Client: The target is ribose-5-phosphate isomerase from the Parcubacteria group.

Its sequence is: MMIFIGSDHRGFELKRFIKNYLVSNVRAPAIDHGPAEYESHDDYVDFAQKVVEGVLEDPWQNRGILICGSGHGMEMTANKYKGIRAVLGFNIAVAQQSREHEDANVLVLPSDWLKPDEAATIVHAWLSTEYGAAERNQRRLDKLSKIEEKNFK

The starting minibinder is: NEAVEKYRAELVQSVESLLDVEDVEGLANKYLEAARKSKTEEELRAEVKKILEETLLKNKKLKKYLDIFAEFLGDAAVRYQNAIRAAQ

Structure prediction before any mutation:
């Protein structure tokens, strides 16, 4: 399992905290697609794209973590990519359900609403939750995949 | 020694979480042995990278992440080696 991480300027400090948390508590390094330094003018789209492209190298095993202020822009951008299921993880229950029911491969953290400890706990719970391959869940995901096949070239 | 056991467990967990191989215990033991046998930090990090390169020979997808993996496992190995030397 490879973990890719990215943020914009509003998520920059939380990204640094989560990277250290992953090394210390999950024993997994995150591949940081930027930014390397704080820049108030950066665009979240650029970093989301790099993270998503890394996840798509093996969307079954790879995970992406995207961090910005509200999370909405990162979530929308990531979901423009075929094979990406990005979710806004504003609490543990939502994050766990996204794995269990939706087989989410990208977690978006809204730094404006989360303390670092809360975000780290959400990330840990999300990474450790397995997809529940119940017939109902798989059927719904198959329908979603058909939409993707029709709409993405 | 409490520190030695802590950092031994940390190194083993780091190998297990990063690498999905058939004999993960055997692989973890190679890193533990490298930490016990290497004389300098430089020598230890070189040996860690060598073990990792051999492990990744069959997985081209992961080979491009060699340097970040080597730094991660090297740091864990160095902490274990330092704990051994402090315990004498």
């Amino acid at each position: 399992m490879m973990i890719f991480i990215g943020s914009d300027h509003r998520g920059f400090e939380l990204k640094r905290f989560i990277k250290n948390y992953l090394v210390s508590n999950v024993r997994a390094p995150a591949i940081d697609h930027g930014p390397a330094e704080y820049e108030s003018h950066d665009d979240y789209v650029d970093f989301a794209q790099k993270v998503v492209e890394g996840v798509l190298e093996d969307p079954w095993q790879n995970r992406g973590i995207l961090i910005c202020g509200s999370g909405h822009g990162m979530e929308m951008t990531a979901n423009k990519y075929k094979g990406i299921r990005a979710v806004l993880g504003f609490n543990i229950a939502v994050a766990q359900q996204s794995r269990e029911h939706e087989d989410a491969n990208v977690l978006v953290l809204p730094s404006d609403w989360l303390k670092p400890d809360e975000a780290a706990t959400i990330v840990h719970a999300w990474l450790s939750t397995e997809y529940g391959a119940a017939e109902r869940n798989q059927r719904r995901l198959d329908k979603l995949s058909k939409i993707e096949e029709k709409n993405f070239k | 020694n409490e520190a030695v056991e802590k950092y031994r467990a940390e190194l083993v967990q780091s190998v297990e979480s990063l690498l999905d191989v058939e004999d993960v215990e055997g692989l973890a033991n190679k890193y533990l042995e490298a930490a016990r046998k290497s004389k300098t930090e430089e020598e230890l990090r070189a040996e860690v990278k060598k073990i990792l390169e051999e492990t990744l020979l069959k997985n081209k997808k992961l080979k491009k992440y060699l340097d970040i993996f080597a730094e991660f496992l090297g740091d864990a190995a160095v902490r274990y080696q330092n704990a051994i030397r402090a315990a004498q």

Consultant: Every structure and outcome here comes from computation, and none is measured by experiment.

Client: The first design puts p.Glu10Asp and p.Ser14Asp in the binder's first helix, and p.Lys61Phe and p.Tyr65Trp in its fourth. Is it predicted to hold onto the target any differently?

Consultant: The starting binder has no reliable placement, so the old residues have no known partners. The variant is predicted to lose hold, and it is not reliably placed either, which leaves the drop unexplained.

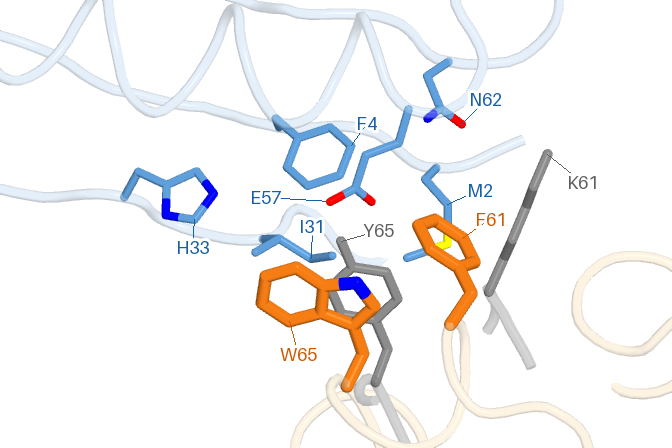
The binder's p.Tyr65Trp and p.Lys61Phe are shown with target Met2, Phe4, Ile31 and Glu57, with old side chains gray, new ones orange and target residues blue. The close-ups each come from a single predicted structure, whose polar contacts are dashed; a bond that most other predictions lack is treated as absent in the text.

Client: Should p.Leu18Glu in the first helix, with p.Lys64Glu, p.Phe69Tyr and p.Phe72Leu in the fourth, be considered a downgrade from the start?

Consultant: Again the old residues have no dependable contacts. Yes, it is a predicted downgrade. The binder's position remains uncertain, and no single swap can be blamed.

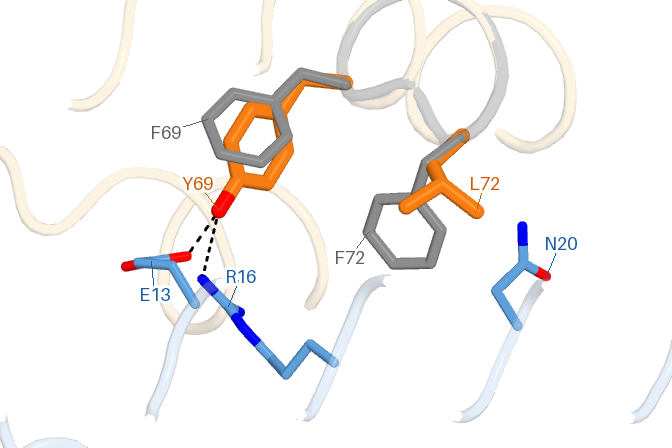
With the old binder laid onto the new pose, p.Phe72Leu and p.Phe69Tyr appear with target Glu13, Arg16 and Asn20.

Client: Do p.Gln13Met and p.Phe72Trp, in those same helices, strengthen predicted binding?

Consultant: Neither old residue has an established partner. No, computed binding gets weaker. Both swaps add hydrophobic surface, but without a trustworthy pose I cannot say what it meets. The start remains the working design.

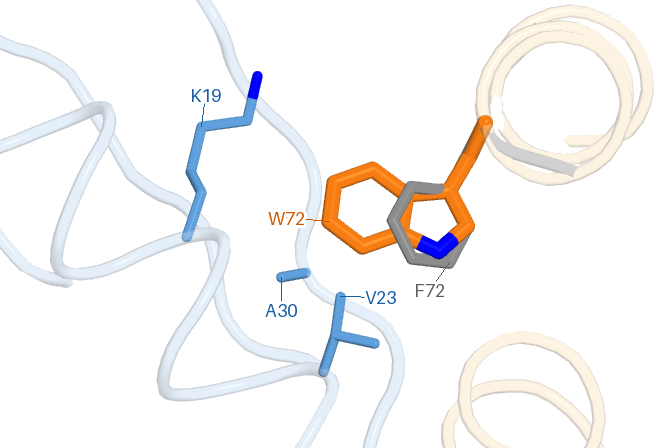
The p.Phe72Trp swap appears with target Lys19, Val23 and Ala30, the old binder overlaid on the new pose.

Client: Should I prioritize p.Ile68Thr, in the fourth helix, when choosing which binders to make?

Consultant: Ile68 has no contact I can trust. Yes, prioritize it; predicted binding rises, and this becomes the working design. The binder now takes a definite position, with Thr68 against Ile31 in a target loop. Threonine keeps isoleucine's branched shape but is smaller and more polar, which may let the helix sit closer.

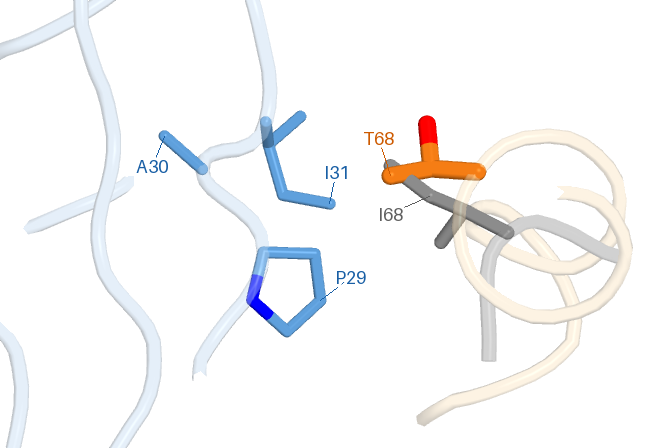
The p.Ile68Thr swap is shown with target Pro29, Ala30 and Ile31.

Client: Next come p.Glu10Ile and p.Tyr65His. The binder's Glu10 rests against target Arg27 and forms a salt bridge with it. Its Tyr65 covers target Met2, Phe4 and Ile31 and hydrogen-bonds to Glu57. Does the modelled hold change?

Consultant: Yes, it is predicted to loosen greatly, and the pose becomes unreliable. Isoleucine offers arginine no polar partner, while histidine is shorter than tyrosine and less suited to a hydrophobic patch. Either or both could be responsible.

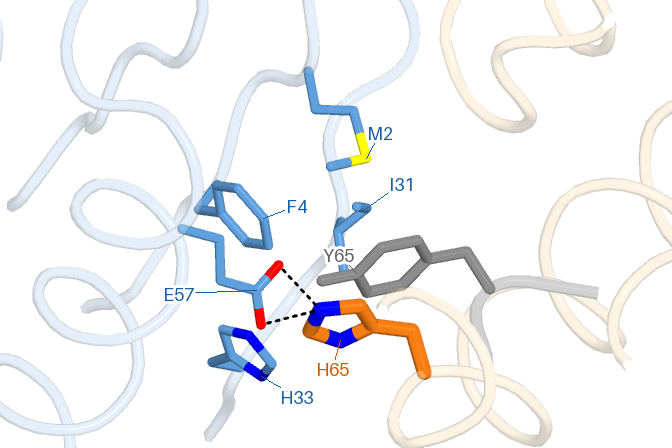
The p.Tyr65His swap is shown with target Met2, Phe4, Ile31, His33 and Glu57.

Client: On the fourth helix, the binder's Lys64 makes a salt bridge with Glu57 in a target helix. Is p.Lys64Asp a downgrade from the working design?

Consultant: Yes, a large predicted downgrade, with no dependable placement left. The likely reason is charge reversal: aspartate gives up the attraction and brings a negative charge toward an acidic residue.

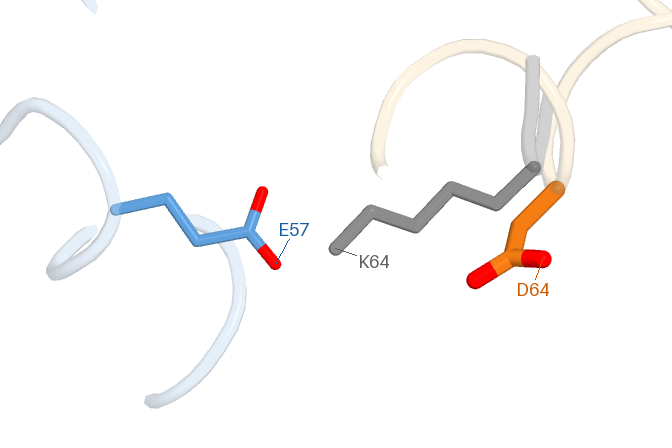
The p.Lys64Asp swap is shown with target Glu57.

Client: On the first helix, Ser14 grazes target Arg27, and Ser17 hydrogen-bonds to that arginine's backbone. Do p.Ser14Ala and p.Ser17Glu strengthen predicted binding?

Consultant: No, computed binding gets weaker and the pose is uncertain. Both hydroxyls go, and glutamate may be too long to fit where serine meets the backbone. Their separate effects are unknown.

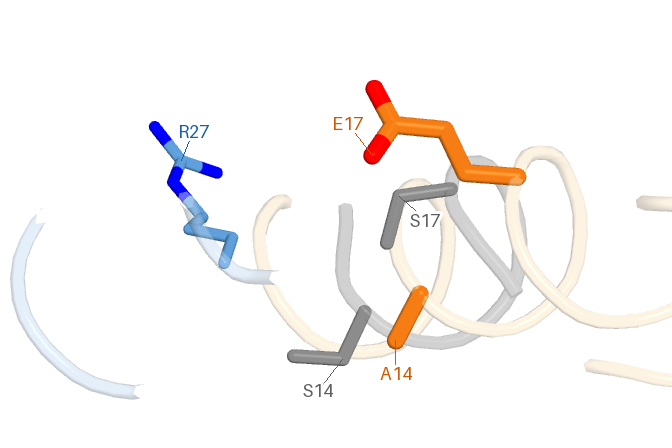
The p.Ser17Glu and p.Ser14Ala swaps are shown with target Arg27.

Client: The binder's Leu62, on the fourth helix, lies against Met2 in a target strand. Should I prioritize p.Leu62Met?

Consultant: Yes, predicted binding rises sharply, making this the working design. Met62 itself only brushes Met2, but the binder's Lys61 gains a salt bridge with target Asp58, and its Phe69 settles onto target Pro29 and Ile31. Flexible, unbranched methionine may allow the whole helix to seat better.

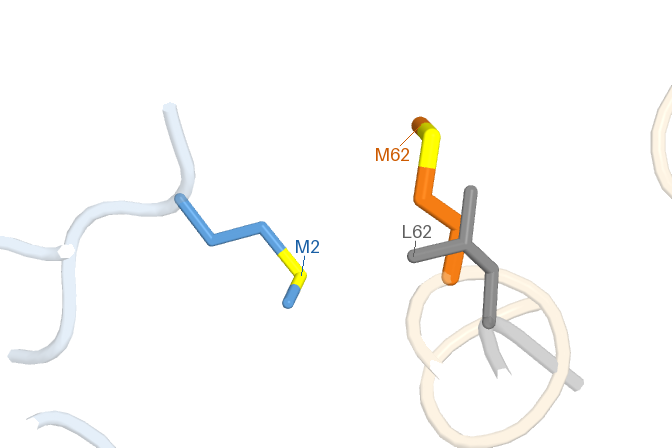
The p.Leu62Met swap is shown with target Met2.

Client: The binder's Glu10 still pairs with target Arg27, and its Lys64 with target Glu57. With p.Glu10Pro and p.Lys64His, does the modelled hold differ?

Consultant: Yes, it is predicted to lose much of its hold, along with any clear placement. Proline tends to disrupt a helix, and histidine is short and mostly uncharged, so it is a poor substitute for lysine in a salt bridge. The loss could come from either site.

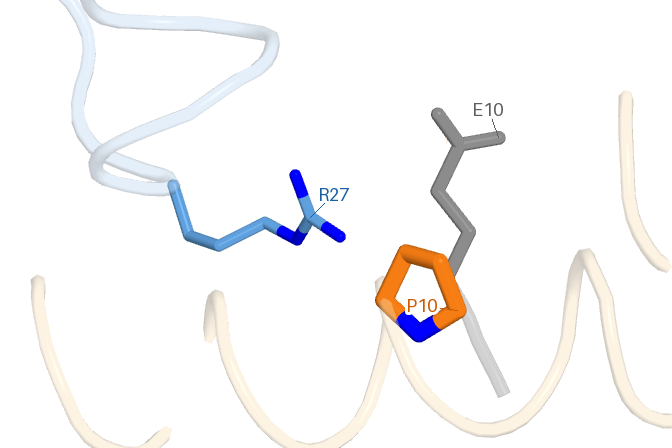
The p.Glu10Pro swap is shown with target Arg27.

Client: Consider p.Gln13Glu, p.Leu18Met, p.Lys61Leu and p.Met62Phe. In that order, the old residues skim target Arg27, rest on Pro29, bridge to Asp58 and brush Met2. Is this a downgrade?

Consultant: Yes, a steep one in the predictions, and the binder no longer docks convincingly. A rigid ring at 62 might obstruct the seating that methionine allows, but the other swaps could equally contribute.

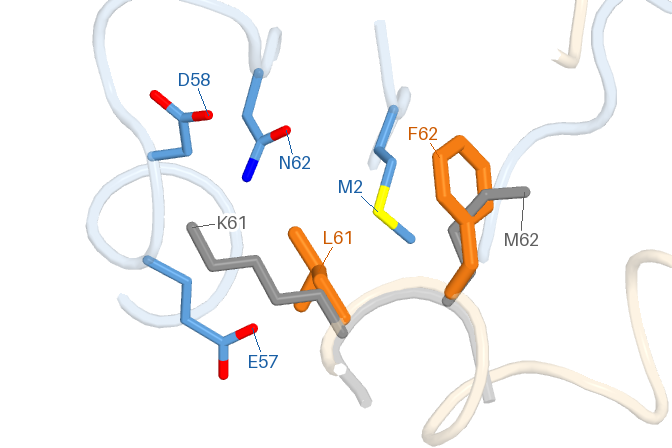
The p.Lys61Leu and p.Met62Phe swaps are shown with target Met2, Glu57, Asp58 and Asn62.

Client: In the working design, Glu10 has its salt bridge with target Arg27, and Ser14 now hydrogen-bonds to the same residue. Do p.Glu10Gln and p.Ser14Asp strengthen predicted binding?

Consultant: Yes, computed binding strengthens, and both carry forward. Gln10 stays against Arg27 while Asp14 takes over the salt bridge. The binder's Ser17 loses its contacts with Arg27, and its Leu18 leaves Pro29. The negative charge may be better placed one helical turn along, though neither swap earns the credit alone. The first design also has p.Ser14Asp, but with different companions and no settled pose.

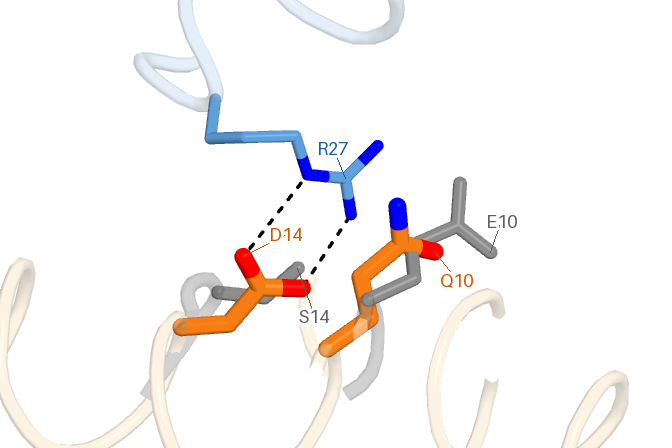
The p.Glu10Gln and p.Ser14Asp swaps are shown with target Arg27.

Client: The binder's Lys61 is salt-bridged to target Asp58. Should I prioritize p.Lys61Asn?

Consultant: There is no particular reason to; predicted binding is about the same, and the working design stays. Asn61 gives up the bridge and only lightly meets target Met2 and Glu57. That charge pair seems dispensable, perhaps because water competes for both partners.

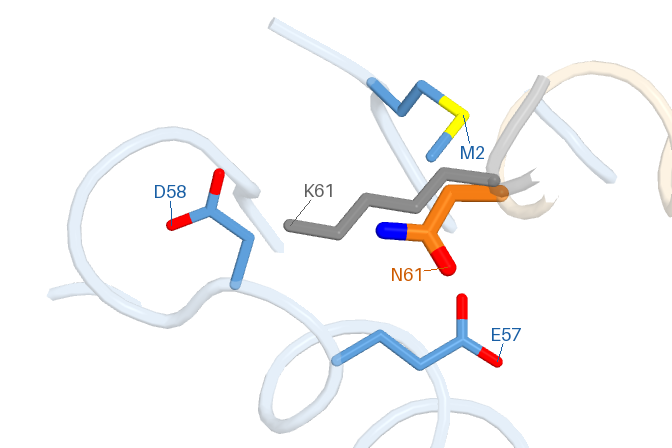
The p.Lys61Asn swap is shown with target Met2, Glu57 and Asp58.

Client: Leu32, in the binder's second helix, makes no consistent contact with the target. Does p.Leu32Ala change the modelled hold?

Consultant: Yes, it is predicted to lose hold. Ala32 is also off the interface, and the binder's Leu18 regains target Pro29, so the contacts do not explain the decline. Leucine may support the binder's own fold.

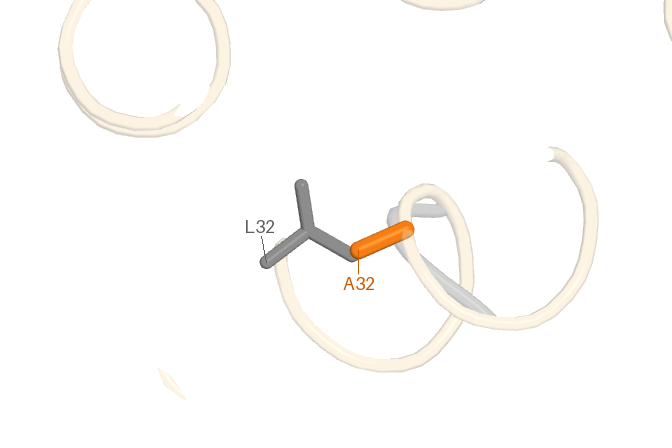
The p.Leu32Ala swap is shown, with no target residue near enough to draw.

Client: In the working design, Leu18 on the first helix has no lasting partner on the target. Is p.Leu18Phe a downgrade?

Consultant: Yes, a predicted downgrade. Phe18 finds no lasting partner either. The ring might be awkward to accommodate, but the contacts give no clear cause.

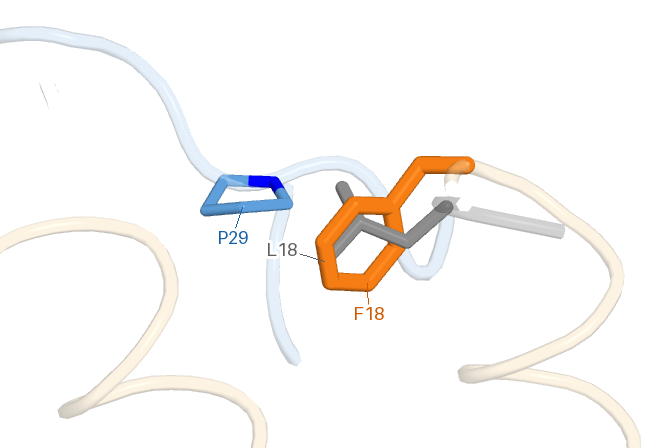
The p.Leu18Phe swap is shown with target Pro29.

Client: The binder's Tyr65 lies across target Met2, Phe4, Ile31 and Glu57, with a hydrogen bond to the glutamate. Does p.Tyr65Gln strengthen predicted binding?

Consultant: No, computed binding gets far weaker, and the placement becomes doubtful. Glutamine can donate a hydrogen bond but has no ring to cover the hydrophobic patch. Tyrosine's combination of ring and hydroxyl probably matters, which also fits the earlier histidine result.

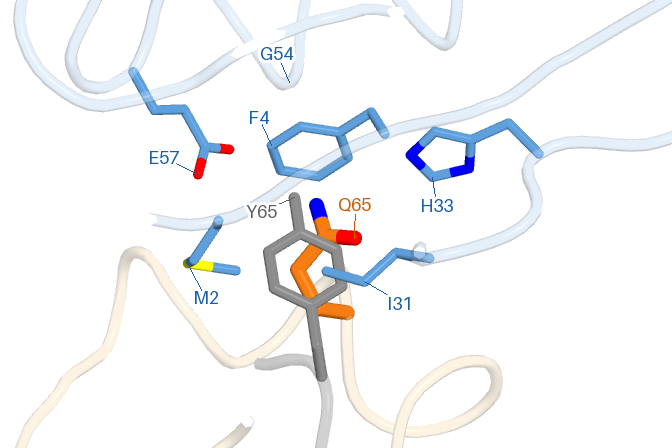
The p.Tyr65Gln swap is shown with target Met2, Phe4, Ile31, His33, Gly54 and Glu57.

Client: Should I prioritize p.Glu53Ser, p.Leu56Gly, p.Lys61Asn and p.Phe69Tyr together? Glu53 in the third helix and Leu56 in a loop have no steady target contacts. Lys61 pairs with target Asp58, and Phe69 rests on target Met2 and Pro29.

Consultant: Yes, prioritize them; predicted binding rises, and all are kept. Ser53 and Gly56 stay off the interface, while Asn61 skims Met2 and Glu57. Tyr69 retains the old partners and adds Ile31. The binder's Met62 also settles against Met2, and its Leu18 and Thr68 meet Pro29, suggesting a snugger fit. The swap at 61 is neutral alone, but the others cannot be separated, and Tyr69 also appears in the second design, which fares worse than the start.

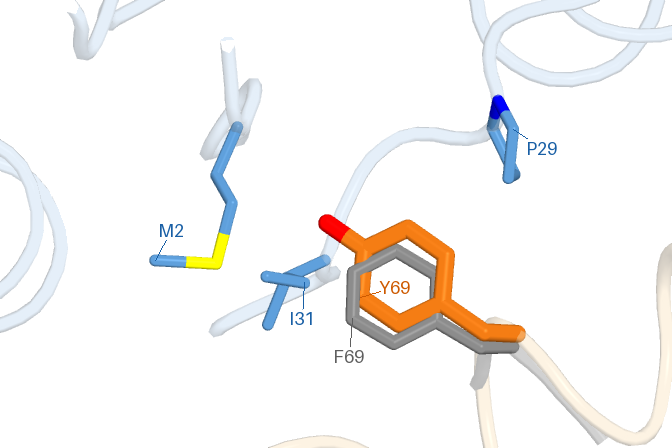
The p.Phe69Tyr swap is shown with target Met2, Pro29 and Ile31.

Client: Which design is best overall?

Consultant: That last one, with a confidently modelled interface and far better predicted binding than the start.

Its sequence is: NEAVEKYRAQLVQDVESLLDVEDVEGLANKYLEAARKSKTEEELRAEVKKILSETGLKNKNMKKYLDTYAEFLGDAAVRYQNAIRAAQ

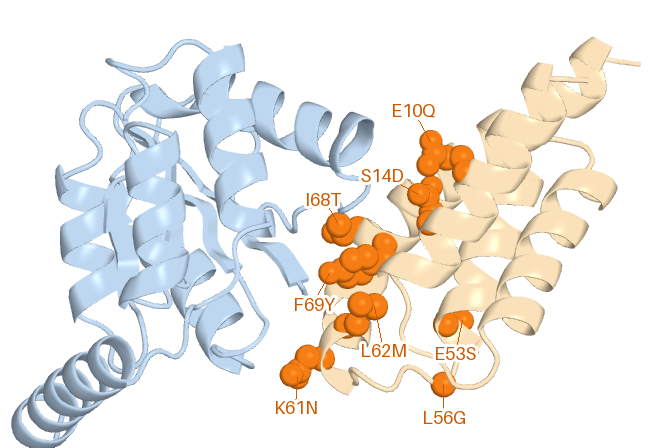
The final complex has the target in pale blue, the binder in pale orange and side chains that differ from the start as orange spheres.

Client: What does this target want from a binder?

Consultant: The predictions favor a helix laid over the target's hydrophobic Met2, Phe4, Pro29 and Ile31. On the binder, that means tyrosine at 65, which also hydrogen-bonds to target Glu57, with flexible methionine at 62 and compact threonine at 68. Aromatic rings at 69 and 72 extend the contact, Phe72 reaching target Val23, Arg27 and Pro29, although neither position is varied alone.

Around that patch, they favor complementary charge: Lys64 facing target Glu57, and Asp14, with Gln10 beside it, facing target Arg27. The binder's Arg79 sits near that same arginine, a possible repulsion that remains untested. Position 61 can do without its charge.

The predictions argue against an acid at 64 or the loss of the tyrosine ring at 65 and, more mildly, against replacing Leu18 with phenylalanine or trimming Leu32 to alanine.